Side-chain changes in a minibinder against a Clostridioides difficile tetratricopeptide repeat protein

An isoleucine flanked by two tyrosines sits on a helix of the target, a tetratricopeptide repeat protein from Clostridioides difficile. A 78-residue minibinder faces this site and its surroundings, mainly through its second and fourth helices. All structures and binding outcomes here are predictions from modelling, not measurements.

Target sequence: MEIDDKNPLAYYTQSYIYIELQRYDEALKSIDKYLEYLDKNNEAYKIDASDAYNLRGVIFMSKSEFNKARESYNKALELNPDNEYAKTNLNDIKGL

Starting binder: PSRTERIYERVLEAAAGVDVSPLEREALRLAVENILEAMEEDPPLSSSTEDEIIDVVLGHLRVLVNRRARRERRRRGQ

Each mutant is made from the baseline, the best design so far, and compared with it. Changes always refer to the binder and are kept only where stated. The starting sequence is the first baseline.

What does R67D do in binder helix 4?

Prediction: R67D is expected to hurt. Binder Arg67 lies against target Leu9 and forms a salt bridge with target Asp48. The shorter aspartate does neither and only grazes target Tyr12, while binder His60 also loses its hydrogen bond to target Thr13. A negative charge probably suits this acidic part of the target poorly.

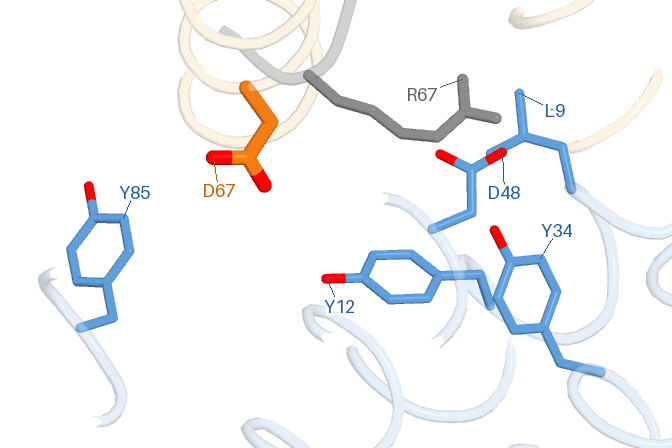
R67D, with the old side chain in gray, the new one in orange, and target residues including Leu9, Tyr12 and Asp48 in blue. The close-ups each come from a single predicted structure, whose polar contacts are dashed; the description keeps to bonds found in a majority of the models.

How does A27Q, in helix 2, fare?

Prediction: This change is predicted to be strongly deleterious. Binder Ala27 rests against target Leu9 and Ala10. The mutant cannot be placed reliably on the target, so its contacts are unknown, but a polar amide may be costly to bury against these nonpolar side chains.

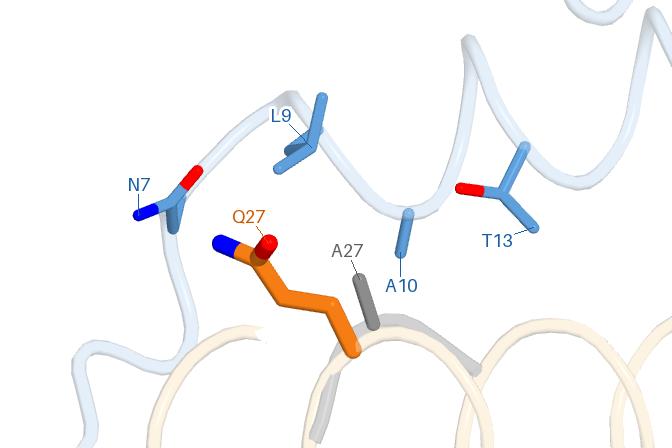
A27Q beside target Asn7, Leu9, Ala10 and Thr13.

What follows from exchanging one positive residue for another in helix 4, with R71K?

Prediction: R71K is expected to hurt. Binder Arg71 packs against target Ala44 and Asp48 and pairs with the latter's charge. Lysine keeps the salt bridge but loses the packing. Nearby, binder Arg67 moves from target Leu9 toward Tyr12 and Asp51, and the hydrogen bond from binder His60 disappears. Arginine's broad, flat tip seems to offer something beyond charge.

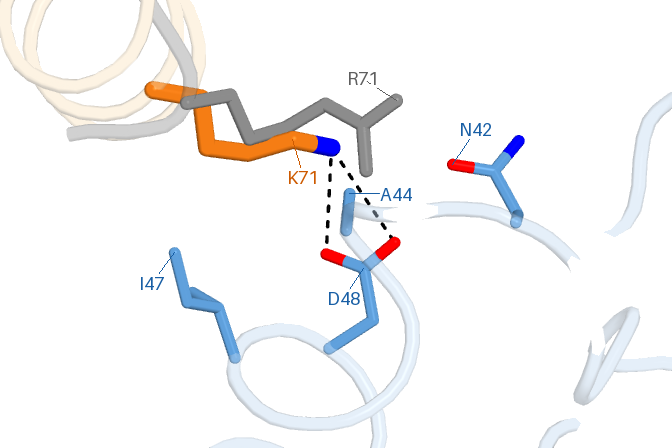
R71K with target Asn42, Ala44, Ile47 and Asp48.

What happens with A31E in helix 2?

Prediction: A large deleterious effect is predicted. Binder Ala31 fits its methyl group against target Thr13 and Gln14. With glutamate, no trustworthy arrangement of the complex emerges. A plausible reason is that the helices approach too closely here to admit this long, charged side chain.

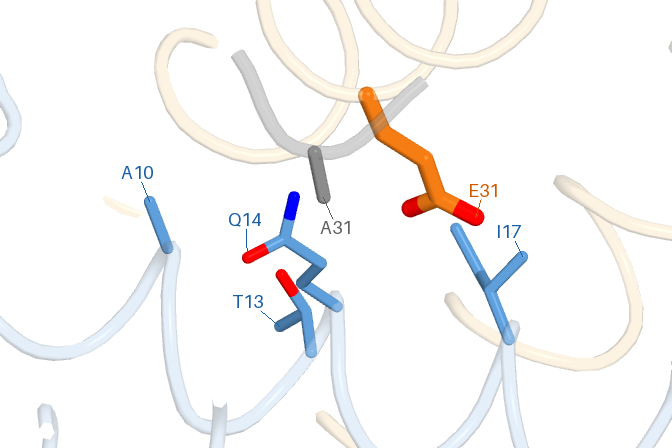
A31E facing target Ala10, Thr13, Gln14 and Ile17.

One turn along the same helix, what is the effect of I35T?

Prediction: The change is predicted to be deleterious. Binder Ile35 touches target Gln14, Tyr18 and Ile17, the isoleucine between the tyrosines. The smaller, more polar threonine reaches only Ile17. Binder Glu26 also ends up near the like charge of target Asp4, so both thinner hydrophobic packing and repulsion may contribute.

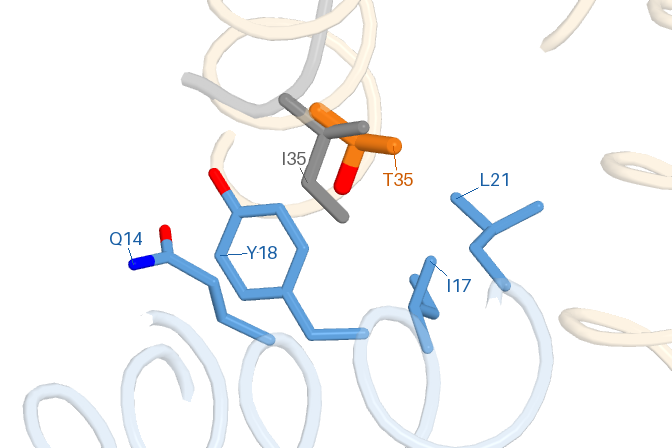
I35T among target Gln14, Ile17, Tyr18 and Leu21.

How does A38I, further along helix 2, compare with the baseline?

Prediction: A38I is expected to hurt. Binder Ala38 scarcely reaches target Tyr18, whereas isoleucine packs against it. That added contact looks reasonable chemically and does not explain the result.

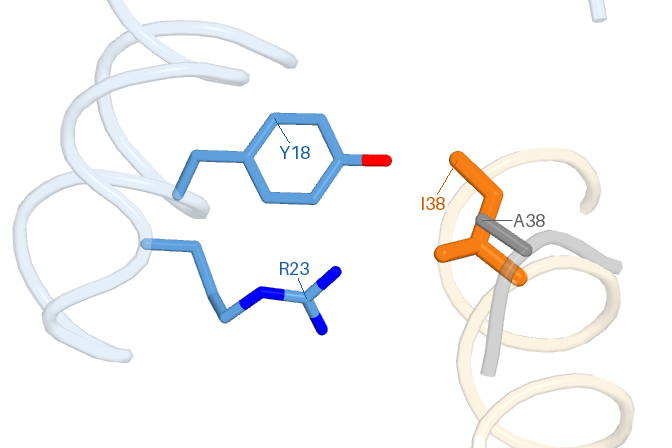
A38I next to target Tyr18 and Arg23.

What comes of L30V, also in helix 2?

Prediction: L30V is predicted to be neutral. Binder Leu30 sits against target Ala10. Valine keeps that contact and adds target Met1 and Ile3 with no net benefit, suggesting that either nonpolar side chain can serve here.

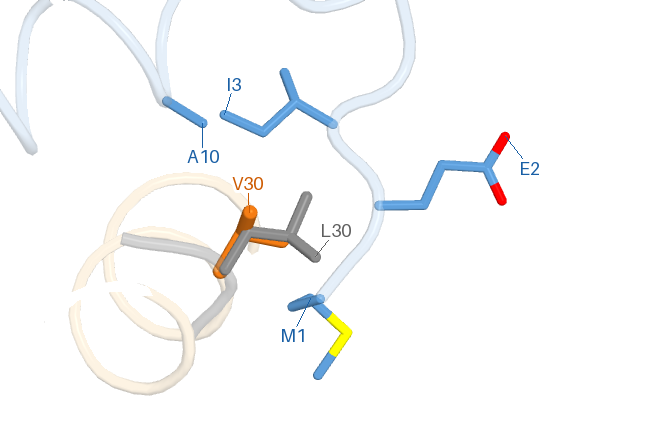
L30V near target Met1, Glu2, Ile3 and Ala10.

What does M39W + V63A do across helices 2 and 4?

Prediction: The pair is predicted to be deleterious. Binder Met39 only brushes target Arg23, and the tryptophan replacing it settles on target Leu21. Binder Val63 leans on target Tyr16, while alanine finds no lasting contact. Binder Arg67 also leaves target Leu9. The lost packing may outweigh the gain, but neither change is tested alone.

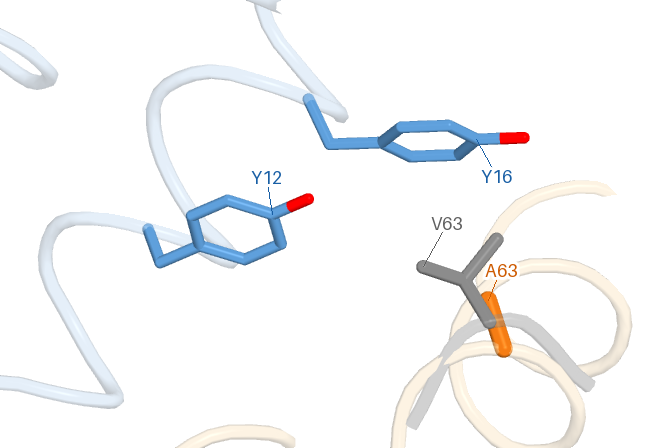
V63A opposite target Tyr12 and Tyr16.

What about A27Q + L45Q, in helices 2 and 3?

Prediction: Together they are expected to hurt badly. In the baseline, binder Ala27 meets target Leu9 and Ala10, and binder Leu45 lies along target Arg23. With two glutamines, the modelled complex is too uncertain to read. A27Q alone already does severe damage, so this says little about position 45.

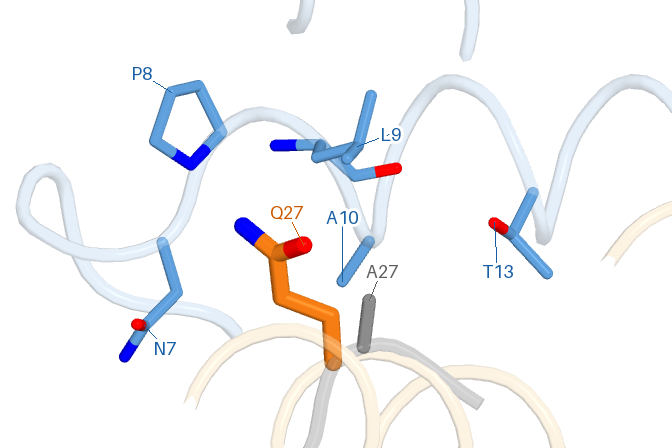
A27Q with target Asn7, Pro8, Leu9, Ala10 and Thr13.

How does the binder respond to L23W + L64M, in helices 2 and 4?

Prediction: The combination is predicted to be neutral. Binder Leu23 touches target Asn7 and shares a backbone hydrogen bond with it. Tryptophan keeps both, adds another hydrogen bond to Asn7 and spreads onto target Lys6 and Leu9. Meanwhile, binder Leu64 loses its packing against Leu9, as methionine only skims that residue and target Thr13. Binder His60 loses its hydrogen bond too, so gains and losses may cancel.

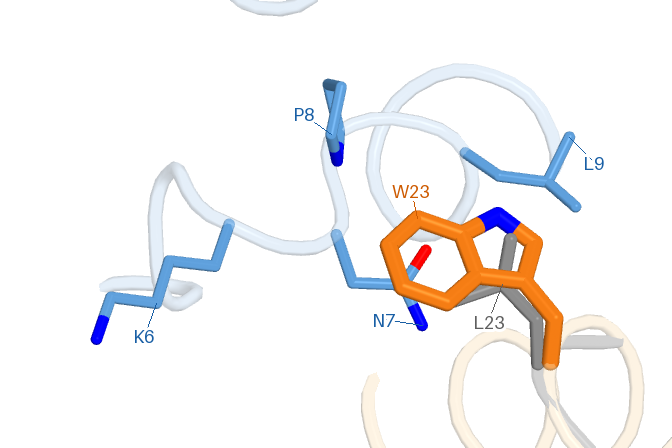
L23W beside target Lys6, Asn7, Pro8 and Leu9.

What is the effect of N34I in helix 2?

Prediction: N34I is predicted to be strongly beneficial and becomes the baseline. Binder Asn34 touches target Met1 and hydrogen bonds to target Gln14. Isoleucine gives these up to pack against target Gln14, Ile17 and Tyr18. Covering this largely nonpolar patch is probably worth more than the polar bond. Other contacts along the helix shift too: binder Ala27 moves from target Leu9 and Ala10 to Thr13, binder Ala31 moves from target Thr13 to Ile17, and binder Glu41 gains a salt bridge with target Arg23.

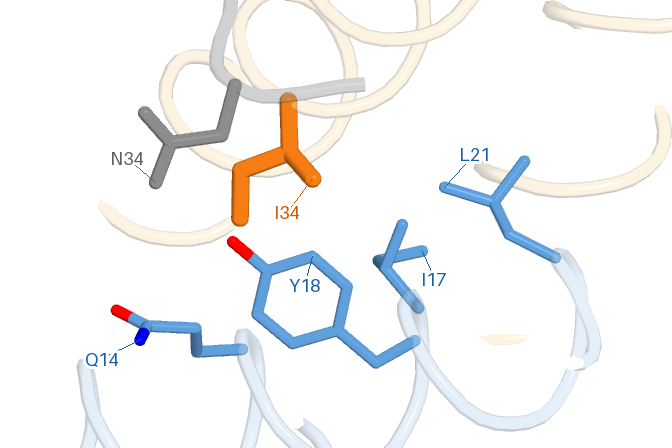
N34I, with the old binder laid onto the new pose, among target Gln14, Ile17, Tyr18 and Leu21.

How does N66D, in helix 4, fare?

Prediction: It is expected to help, and it joins N34I in the baseline. Binder Asn66 hardly meets target Tyr85, whereas aspartate forms a hydrogen bond with it. A carboxylate is a good acceptor for a tyrosine hydroxyl, which may explain the gain even though binder Leu64 slips off target Leu9.

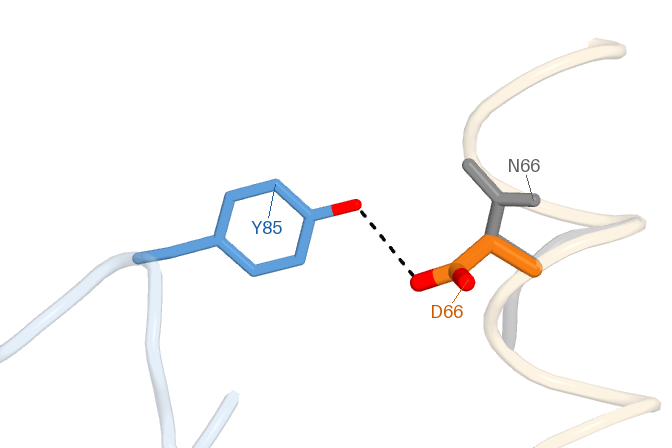
N66D facing target Tyr85.

What happens one residue along, with R67E?

Prediction: A deleterious effect is predicted. Binder Arg67 gives up its contact with target Leu9 and its salt bridge with target Asp48. Glutamate packs against target Tyr12 and hydrogen bonds to it, but also presses close to negatively charged target Asp51. As with R67D, the likely problem is an acid placed among acids.

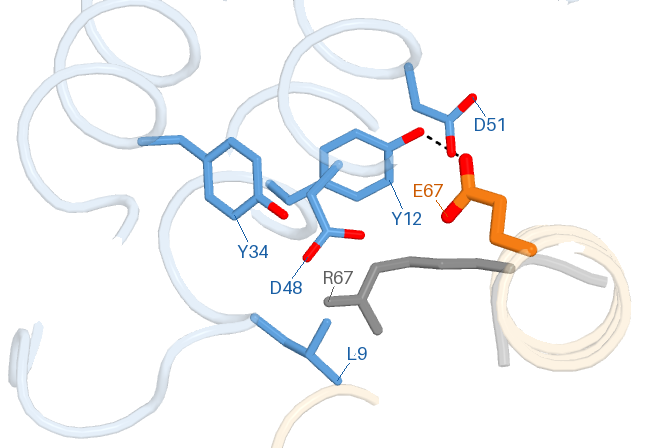
R67E amid target Leu9, Tyr12, Asp48 and Asp51.

What do two tyrosines in helix 4, H60Y + R67Y, do?

Prediction: They are expected to make little difference. Like binder His60, Tyr60 lies against target Tyr12, Thr13 and Tyr16 and hydrogen bonds to Thr13. Binder Tyr67 trades arginine's salt bridge and contact with target Leu9 for packing on target Ile47 and Asp48, plus a hydrogen bond to Asp48. Binder Arg71 loses its own salt bridge. The new contacts may offset the lost charge pairing, at least in this combination.

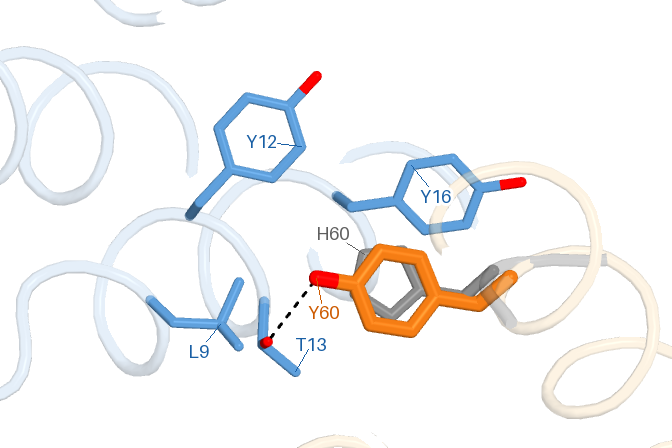
H60Y with target Leu9, Tyr12, Thr13 and Tyr16.

How does H60V compare with the baseline?

Prediction: H60V is expected to hurt. Valine touches target Tyr16 and Ile17, but lacks the contacts of binder His60 with target Tyr12 and Thr13, including the hydrogen bond. This position in helix 4 seems to prefer a ring bearing a polar group.

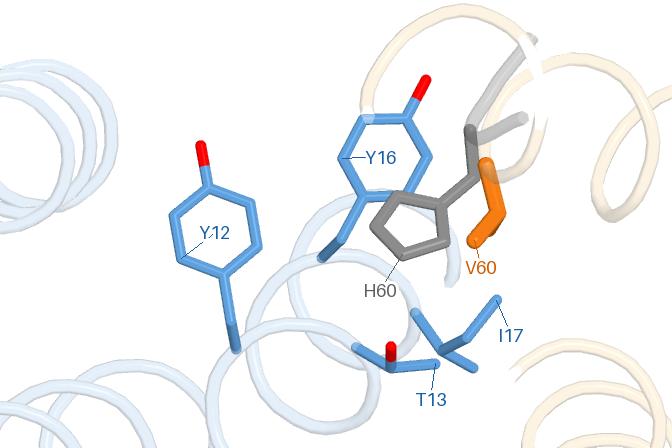
H60V against target Tyr12, Thr13, Tyr16 and Ile17.

What follows from A27L + S48L, in helix 2 and a loop?

Prediction: The pair is predicted to be beneficial, and both changes enter the baseline. Binder Ala27 touches only target Thr13 at this stage, while leucine reaches target Met1, Leu9 and Ala10. Binder Ser48 has no stable partner on the target, and its replacement just grazes target Leu21. Binder Leu30 also gains target Ile3, and binder Leu64 returns to target Leu9. The hydrophobic contacts are more extensive at position 27, but neither change is isolated, so the credit belongs to the pair.

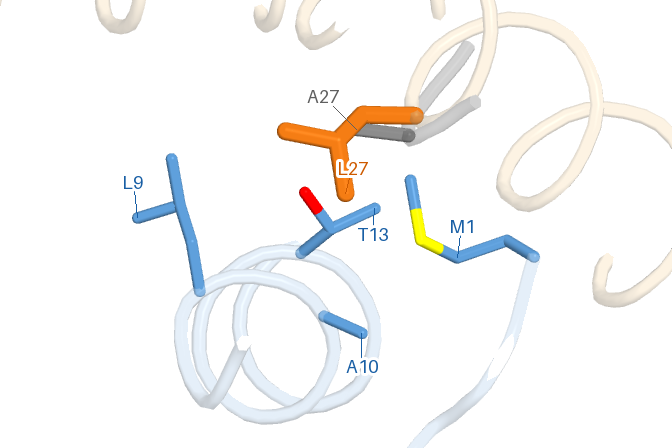
A27L among target Met1, Leu9, Ala10 and Thr13.

Near the end of helix 4, what does R74V do?

Prediction: A neutral outcome is predicted. Binder Arg74 rests on target Ile47 without forming a salt bridge. Valine preserves the contact and adds target Glu43, so the positive charge appears dispensable here.

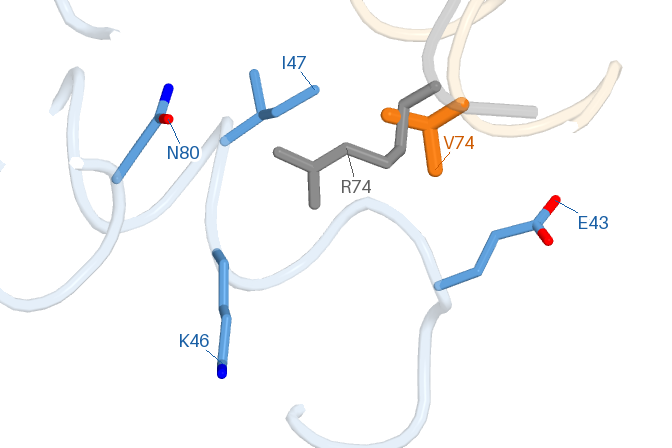
R74V near target Glu43, Lys46, Ile47 and Asn80.

Back in helix 2, what comes of A31L?

Prediction: A31L is predicted to be strongly deleterious. Both binder Ala31 and the leucine touch target Ile17. However, binder Ile34 loses target Tyr18, while binder Val56 and His60 gain backbone hydrogen bonds to target Tyr16. This rearrangement suggests that extra bulk alters how the helices sit. Since glutamate also fares very badly here, size is the likely common cause.

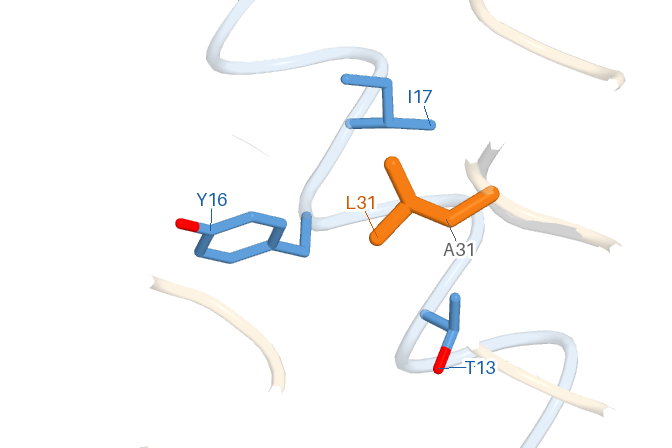
A31L facing target Thr13, Tyr16 and Ile17.

What is the effect of L30M in the same helix?

Prediction: It is expected neither to help nor to hurt. Binder Leu30 now contacts target Met1, Ile3 and Ala10, and methionine exchanges Ile3 for target Thr13. As with valine, another nonpolar shape seems to fit about equally well.

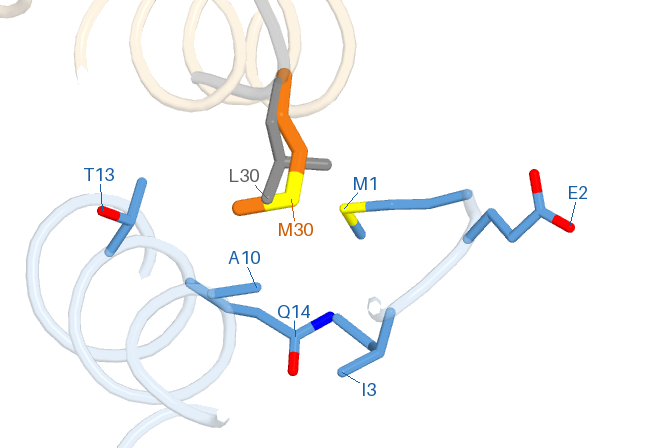
L30M with target Met1, Ile3, Ala10 and Thr13.

The best design overall carries A27L + N34I + S48L + N66D. It is predicted to bind far better than the starting binder, and its interface is modelled with confidence.

Final binder: PSRTERIYERVLEAAAGVDVSPLERELLRLAVEIILEAMEEDPPLSSLTEDEIIDVVLGHLRVLVDRRARRERRRRGQ

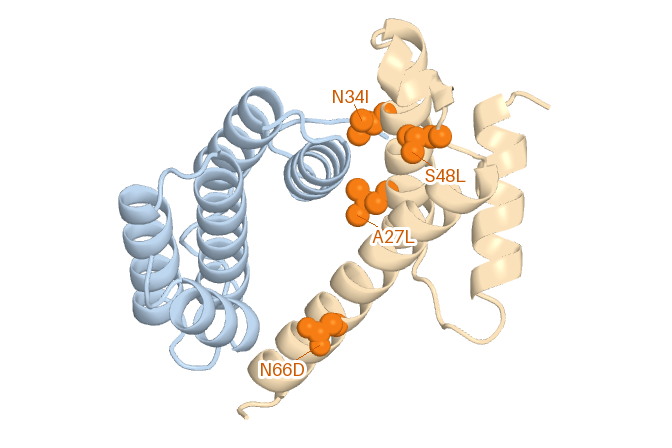
The whole final complex, with the target in pale blue, the binder in pale orange and the side chains that differ from the start as orange spheres.

Against this target, the predictions favor a nonpolar face on binder helix 2. Isoleucines at positions 34 and 35 cover the patch around target Ile17, with alanine at 31 where the fit appears tight. Leucine at binder position 27, tested together with leucine at 48, suits target Met1, Leu9 and Ala10. Binder position 30 accepts leucine, valine or methionine.

On binder helix 4, the predictions favor a hydrogen-bonding ring at 60 for target Thr13, aspartate at 66 for target Tyr85, and arginines at 67 and 71 for target Asp48, although tyrosine at 67 is tolerated alongside tyrosine at 60. They argue against a binder with glutamine at 27, bulk at 31, small polar residues at 34 or 35, isoleucine at 38, valine at 60, a negative charge at 67 or lysine at 71.